# Side-chain preferences of an antibody Fv against a JAB domain-containing protein

The target is a JAB domain-containing protein from an uncultured Duncaniella species.

Target sequence: MKSYNIPIVKMIYVSDNYDMPQLKCSKDAFKAFRNSYDDGEIGMQEFFKVAYLNRANKLIGIHTVSIGGTASTVVDIKILLSGALTAKAESIMLCHNHPSGNRRPSCMDDNLTKKIVSAAALFEMKVLDHIIITPDPKAYYSYADEGKI

Starting Fv, numbered sequentially along each chain: VH: DVQLQESGPSLVKPSQTLSLTCSVTGDLSAVDYISWIRKFPGNRLEYMGYVTTEGITFYNPSLKSRISITRDTSKNQYYLDLNSVTTEDTATYYCANSSFRYWGQGTLVTVSA VL: DIVLTQSPATLSVTPGNSVSLSCRASQSIRKDLHWYQQKSHESPRLLIKYALWLLSGIPSRFRGRGRGTRFRLSINSVETEDFGMYFCQQVRQLPYTFGGGTKLEIK

Co-folded model of the target and the binder:
């Protein structure tokens, strides 16, 4: 009998800390996302990040989904959702940065956000917010606060 | 920001059709659909239904075939028609955006002879 | 339809004291509950989305908790502008439904 290797798919979540903060509002989300950037990154290029939350809105983890480019052209929603499902997230939050300092979303940002909300809803996951950050350490835009989600 | 404003008659006679307009201005990206909600005397709120910007609707079964919600996207207006009204339809009528973040001011409609 | 039962119907409180308002659902709605404040002659004001998420501009003395069938809205150190009606709304299942309300009034 000929033998051959059948590909095996494993899903692994690794954490060294289970005492993570509860996020209650856009400001909490902003602080968590901003702390996930290394110094100087926010001004250099775009990052798209997703925070995974459990049933109590405690942070499971932050996943950098894409680096560089525009939010709509480099974000693979399949990768984003596979991370959320692997982490068993009940809710997610989105973040990206605008190196230019303009915290307002573009039409492309809005369209991407709507696609992610629709896709997450199929899995009964809520997108609680989408935060846009800039090099200014005090400023952000919140989709939830602006009523867009 | 989004602004919603209800308009229409404040007095409607029984058996007639109650017709209201919700006008939407400002950041239209916050509107995927418009909901209609009414508040009866005595502070009971009832969700009436919605229409999406694409024209897909949901109607509360409690209103049966009496309700119609439509829209005109070129005018950014959304319409509520409630047929064959009775005095029990007297209420303050609100429109709200998809996230319920933005509500109109509300319009009181009285149904009386 | 999912029935939401709010209690108490009226809650009298001296400013500075803390209160807790209850909302119970007839079946599990997970965390799909919104809280609103409505003052006389005003439209509802969304305070909290999805049981726990406080909107910006809402004072931090407001706090939501609960999931499943039992939900609470807490107001620490009630202020005079907090008096009015409070409603819960489930957004789990169409038609969305509201609780009967709790009137928060000065003692």
């Amino acid at each position: 009998m000929k033998s051959y290797n059948i590909p095996i798919v494993k899903m692994i979540y690794v954490s060294d800390n289970y005492d993570m903060p509860q996020l209650k509002c856009s400001k909490d989300a902003f602080k968590a996302f901003r702390n996930s950037y290394d110094d100087g990154e926010i001004g250099m290029q775009e990052f798209f990040k997703v925070a995974y939350l459990n049933r109590a809105n405690k942070l499971i983890g932050i996943h950098t989904v894409s680096i560089g480019g525009t939010a709509s052209t480099v974000v693979d929603i399949k990768i984003l959702l596979s991370g959320a499902l692997t982490a068993k997230a009940e809710s997610i939050m989105l973040c990206h940065n605008h190196p230019s300092g303009n915290r307002r979303p573009s039409c492309m940002d809005d369209n991407l956000t709507k696609k992610i909300v629709s896709a997450a809803a199929l899995f009964e996951m809520k997108v609680l917010d989408h935060i846009i950050i800039t090099p200014d350490p005090k400023a952000y835009y919140s989709y939830a606060d602006e009523g867009k989600i | 920001d989004v602004q919603l404003q209800e308009s229409g008659p404040s007095l409607v006679k029984p058996s007639q059709t109650l017709s209201l307009t919700c006008s939407v201005t400002g950041d239209l990206s916050a509107v995927d659909y418009i909901s209609w909600i009414r508040k009866f005397p005595g502070n009971r709120l009832e969700y009436m239904g919605y229409v999406t910007t694409e024209g897909i609707t949901f109607y509360n079964p409690s209103l049966k075939s009496r309700i119609s919600i439509t829209r005109d996207t070129s005018k950014n207006q959304y319409y509520l028609d409630l047929n064959s009204v009775t005095t029990e339809d007297t209420a303050t009528y609100y429109c709200a955006n998809s996230s319920f973040r933005y509500w109109g001011q509300g319009t009181l409609v009285t149904v009386s002879a | 339809d999912i029935v939401l039962t709010q209690s108490p119907a009226t809650l009298s409180v001296t400013p500075g004291n803390s209160v807790s308002l209850s909302c119970r659902a007839s079946q599990s709605i997970r965390k799909d509950l919104h809280w609103y404040q409505q003052k006389s002659h005003e439209s509802p004001r969304l305070l909290i989305k999805y049981a726990l998420w406080l909107l910006s501009g809402i004072p931090s003395r407001f706090r939501g908790r609960g999931r499943g069938t039992r939900f609470r809205l807490s107001i620490n150190s009630v202020e005079t502008e907090d008096f009015g009606m409070y409603f819960c709304q489930q957004v789990r299942q169409l038609p969305y439904t509201f609780g009967g309300g709790t009137k928060l009034e000065i003692k």

All structures and binding outcomes described here are computed rather than measured.

## 1. Light L55M

The light L55M variant is set against the starting design, which serves as the template, and its predicted binding is indistinguishable. In CDR-L2, the leucine only grazes target A144 and D145, and methionine grazes A144 alone. Light W53 also loses its contact with target D129, and light S56 its backbone hydrogen bond to target D145, without evident cost. Neither side chain at position 55 seems to contribute much, and leucine stays.

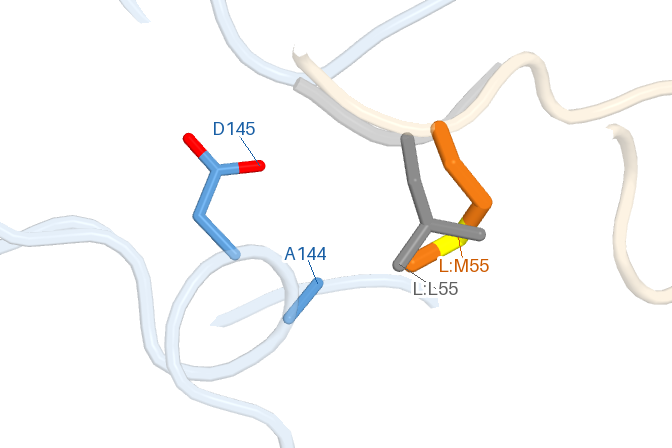
Light L55M beside target A144 and D145, with the old side chain in gray, the new one in orange and target residues in blue. These views use one predicted model apiece and draw its polar contacts as dashes; the text goes by what most predictions agree on, which may be fewer bonds.

## 2. Heavy A30D

With heavy A30D, the Fv is predicted to bind far less tightly. The CDR-H1 alanine rests against target K148, so an aspartate might seem a natural partner for that lysine. The variant cannot be placed reliably, however, leaving no contacts to explain the loss. A larger, charged group may simply be hard to accommodate here. The mutation is discarded.

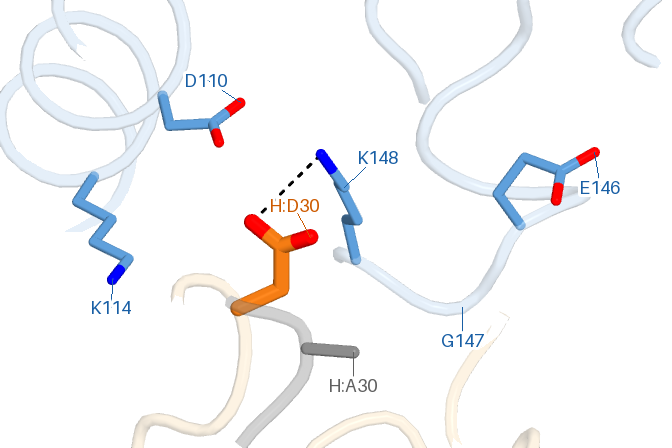
Heavy A30D with target D110, K114, E146, G147 and K148.

## 3. Heavy S99T

Heavy S99T is predicted to stabilize the complex. The CDR-H3 serine forms a hydrogen bond to the backbone of target G147. Threonine keeps this bond and also packs against target G147, K148 and I149, the end of the chain. Its extra methyl group probably improves the fit while the hydroxyl stays engaged. Although heavy A30 loses contact with target K148, and light W53 with target D129, this variant becomes the template.

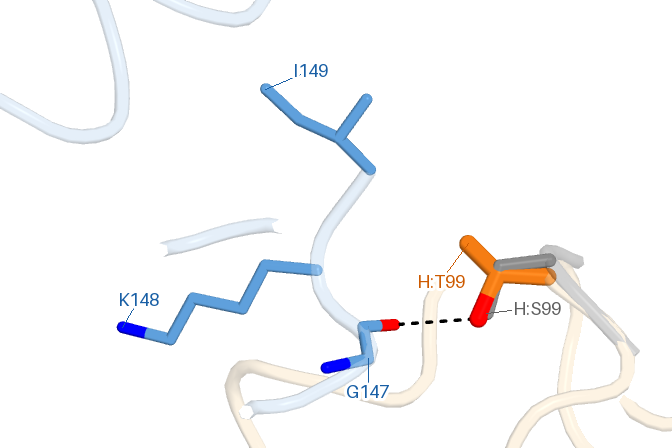
Heavy S99T with target G147, K148 and I149.

## 4. Heavy S29T

Set against the template, the heavy S29T variant shows about the same computed binding. Serine and threonine at this CDR-H1 position both form a hydrogen bond to target K148. Here the added methyl finds no new contact, which may be why the same exchange that helps at heavy 99 brings nothing. Serine is retained.

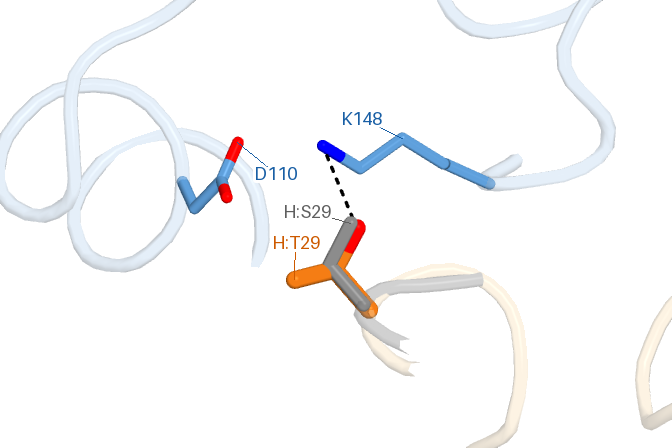
Heavy S29T with target D110 and K148.

## 5. Light W53V

With light W53V, the modelled Fv binds less tightly. The CDR-L2 tryptophan spreads across target L23, K24, C25, A29, M93 and L128, a largely nonpolar patch assembled from loop, helix and strand. Valine reaches only L128. It is hydrophobic but apparently too short to cover this surface, and the template is unchanged.

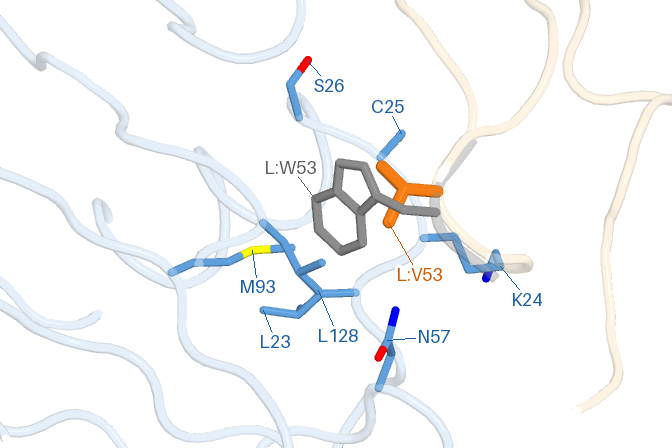
Light W53V with target L23, K24, C25, S26, N57, M93 and L128.

## 6. Heavy Y102F

Heavy Y102F leaves the predicted stability of the complex essentially unchanged. The CDR-H3 tyrosine lies against target E146 and forms a hydrogen bond to its backbone. Phenylalanine keeps the packing but gives up the bond, while heavy D1 gains a backbone hydrogen bond to the same target residue. The hydroxyl is therefore either dispensable or compensated for. The template keeps tyrosine.

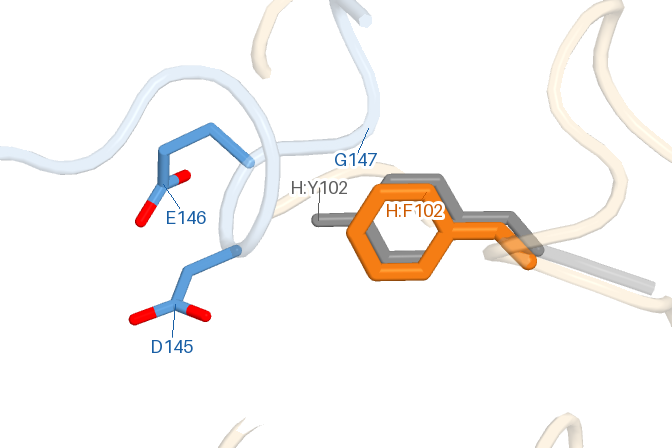
Heavy Y102F with target D145, E146 and G147.

## 7. Light R92A

When the light R92A variant is compared with the template, their predicted binding is much the same. The CDR-L3 arginine forms a salt bridge with target E124, whereas alanine makes no lasting contact. This bridge seems to add little, perhaps because light R30 also pairs with that glutamate. The mutation is not carried forward.

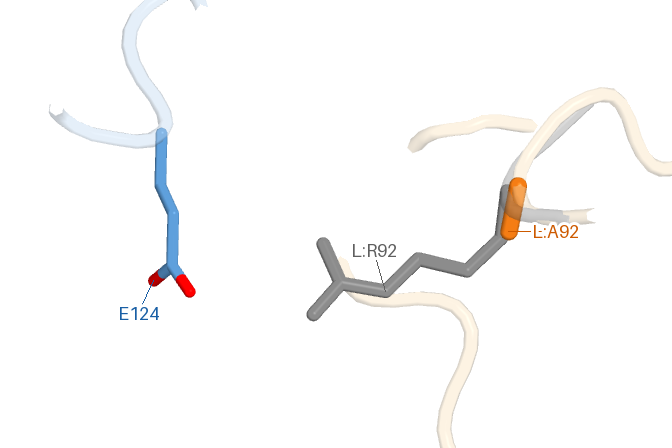
Light R92A with target E124.

## 8. Light D32N

With light D32N, the Fv is expected to hold the target less tightly. The CDR-L1 aspartate forms a salt bridge with K126 in a target loop. Asparagine, similar in size but neutral, offers only a hydrogen bond. Salt bridges from light R30 and R67 to target E90 disappear as well, so the penalty may reflect both the missing charge and a disturbance of neighbouring pairs. Aspartate remains in the template.

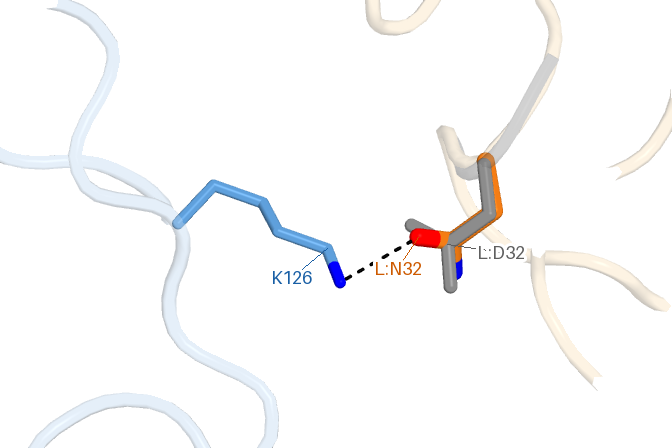
Light D32N with target K126.

## 9. Heavy R101G

Heavy R101G destabilizes the modelled complex. The CDR-H3 arginine forms a hydrogen bond to the backbone of target D145 and lies against target G147, and glycine sustains neither interaction. The loss of this hold near the target's C-terminus is the likely cause, although glycine may also make the binder loop more flexible. The arginine is kept.

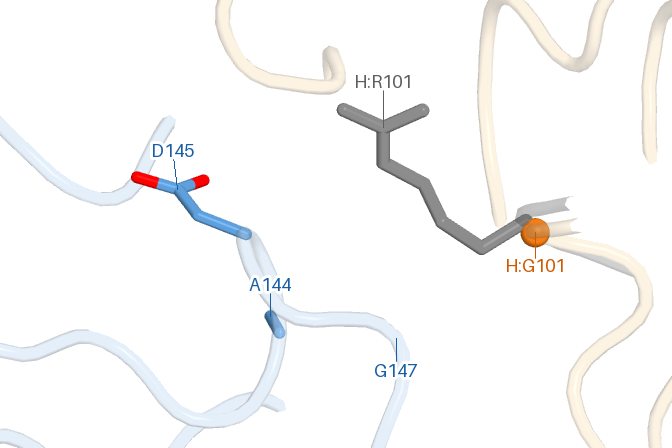
Heavy R101G with target A144, D145 and G147.

## 10. Light R30K

The light R30K variant, set against the template, is indistinguishable in computed binding. In CDR-L1, arginine forms salt bridges with target E90 and E124 and also packs against E124. Lysine preserves only the bridge to E124. A positive side chain with a single partner thus appears sufficient, but it offers no gain and the template stands.

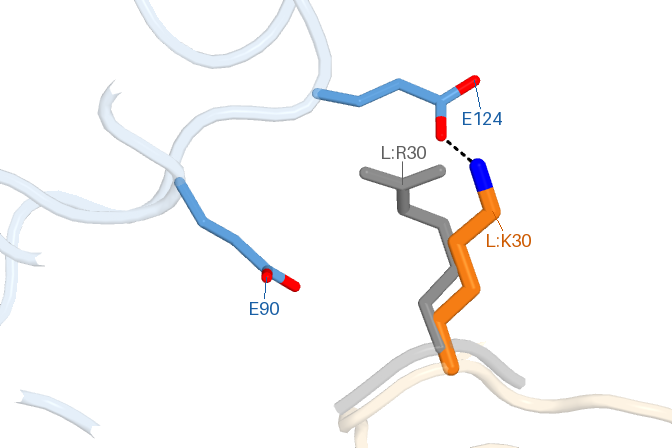
Light R30K with target E90 and E124.

## 11. Light L54F

With light L54F, the Fv is predicted to bind more tightly. This CDR-L2 position shares a main-chain hydrogen bond with target K24, which survives the mutation. Phenylalanine adds packing against the same residue, plausibly because a flat ring suits the long aliphatic portion of a lysine. The variant, carrying heavy S99T and light L54F, becomes the template.

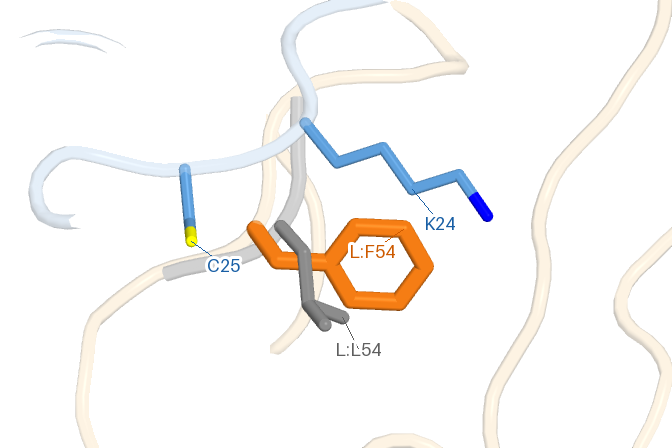
Light L54F with target K24 and C25.

## 12. Heavy T99I

The predicted effect of heavy T99I is a strong destabilization of the complex. Like threonine, isoleucine packs against target G147 and I149, but it lacks a hydroxyl and loses the hydrogen bond from CDR-H3 to the G147 backbone. A hydrogen bond between light S56 and target D145 is also lost. Taken together, serine, threonine and isoleucine suggest that packing helps here when the side chain stays small and satisfies the polar backbone. Threonine is retained.

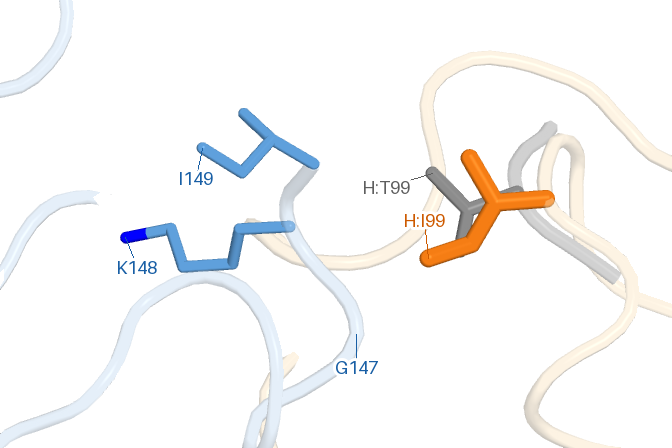
Heavy T99I with target G147, K148 and I149.

## 13. Light W53Y

The light W53Y variant is set against the template, and its predicted binding is superior. In this template, the CDR-L2 tryptophan touches target L23, K24, C25, A29, M93, L128 and D129. Tyrosine gives up L23 and A29, keeps the rest, and adds hydrogen bonds to target D129 and to the backbone of target C25 and S26. Unlike valine, it covers most of the patch, and the new polar contacts appear to more than repay the smaller ring. This variant becomes the template.

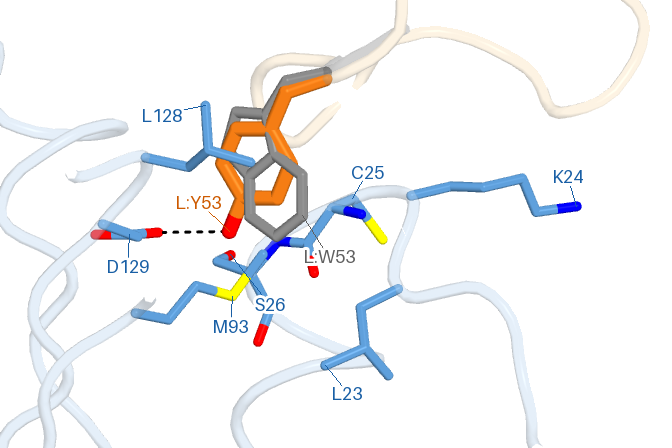
Light W53Y with target L23, K24, C25, S26, M93, L128 and D129.

## 14. Light D32V

With light D32V, the Fv is computed to bind less tightly. Valine in CDR-L1 still rests against target K126 but cannot form the aspartate's salt bridge. Since both a polar and a nonpolar neutral replacement fall short, the negative charge is probably what matters. The mutation is discarded.

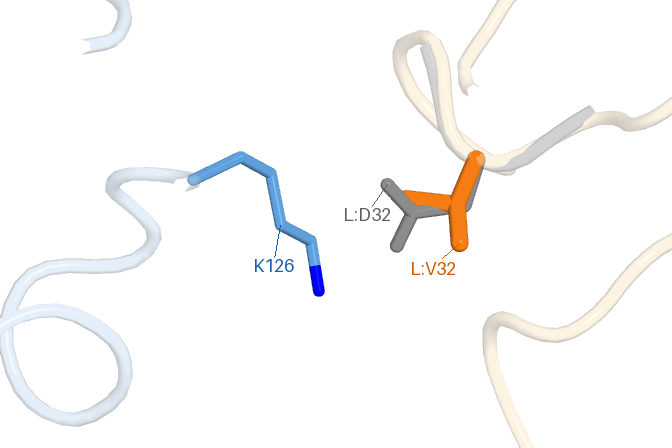
Light D32V with target K126.

## The resulting design and the preferences of the target

The best design combines heavy S99T with light L54F and W53Y. Its predicted binding is far better than that of the starting Fv, and its interface is modelled with confidence.

Final Fv: VH: DVQLQESGPSLVKPSQTLSLTCSVTGDLSAVDYISWIRKFPGNRLEYMGYVTTEGITFYNPSLKSRISITRDTSKNQYYLDLNSVTTEDTATYYCANSTFRYWGQGTLVTVSA VL: DIVLTQSPATLSVTPGNSVSLSCRASQSIRKDLHWYQQKSHESPRLLIKYALYFLSGIPSRFRGRGRGTRFRLSINSVETEDFGMYFCQQVRQLPYTFGGGTKLEIK

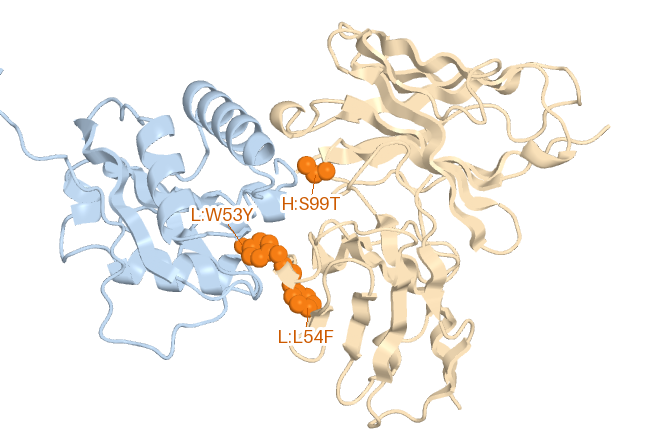
The whole final complex, with the target in pale blue, the binder in pale orange and the side chains that differ from the start as orange spheres.

The predictions favor a binder that grips the target's C-terminal backbone through CDR-H3. Heavy 99 calls for a small side chain bearing a hydroxyl, preferably threonine, which both bonds to target G147 and packs around it. Heavy 101 benefits from arginine's long reach to the backbone of target D145.

On the light chain, they favor an aromatic ring at 53 over the patch around target C25, M93 and L128, with tyrosine preferred, apparently for its added hydrogen bonds. Phenylalanine is preferred to leucine at light 54, although its packing against target K24 does not persist in the final model, so the reason is uncertain. Light 32 does best with a negative charge facing target K126.

Heavy 29 and 102 and light 30 and 55 tolerate the conservative mutations tried, and light 92 tolerates alanine. The predictions argue against shrinking light 53 to valine, neutralizing light 32 or removing the side chain of heavy 101, and most strongly against aspartate at heavy 30 or isoleucine at heavy 99.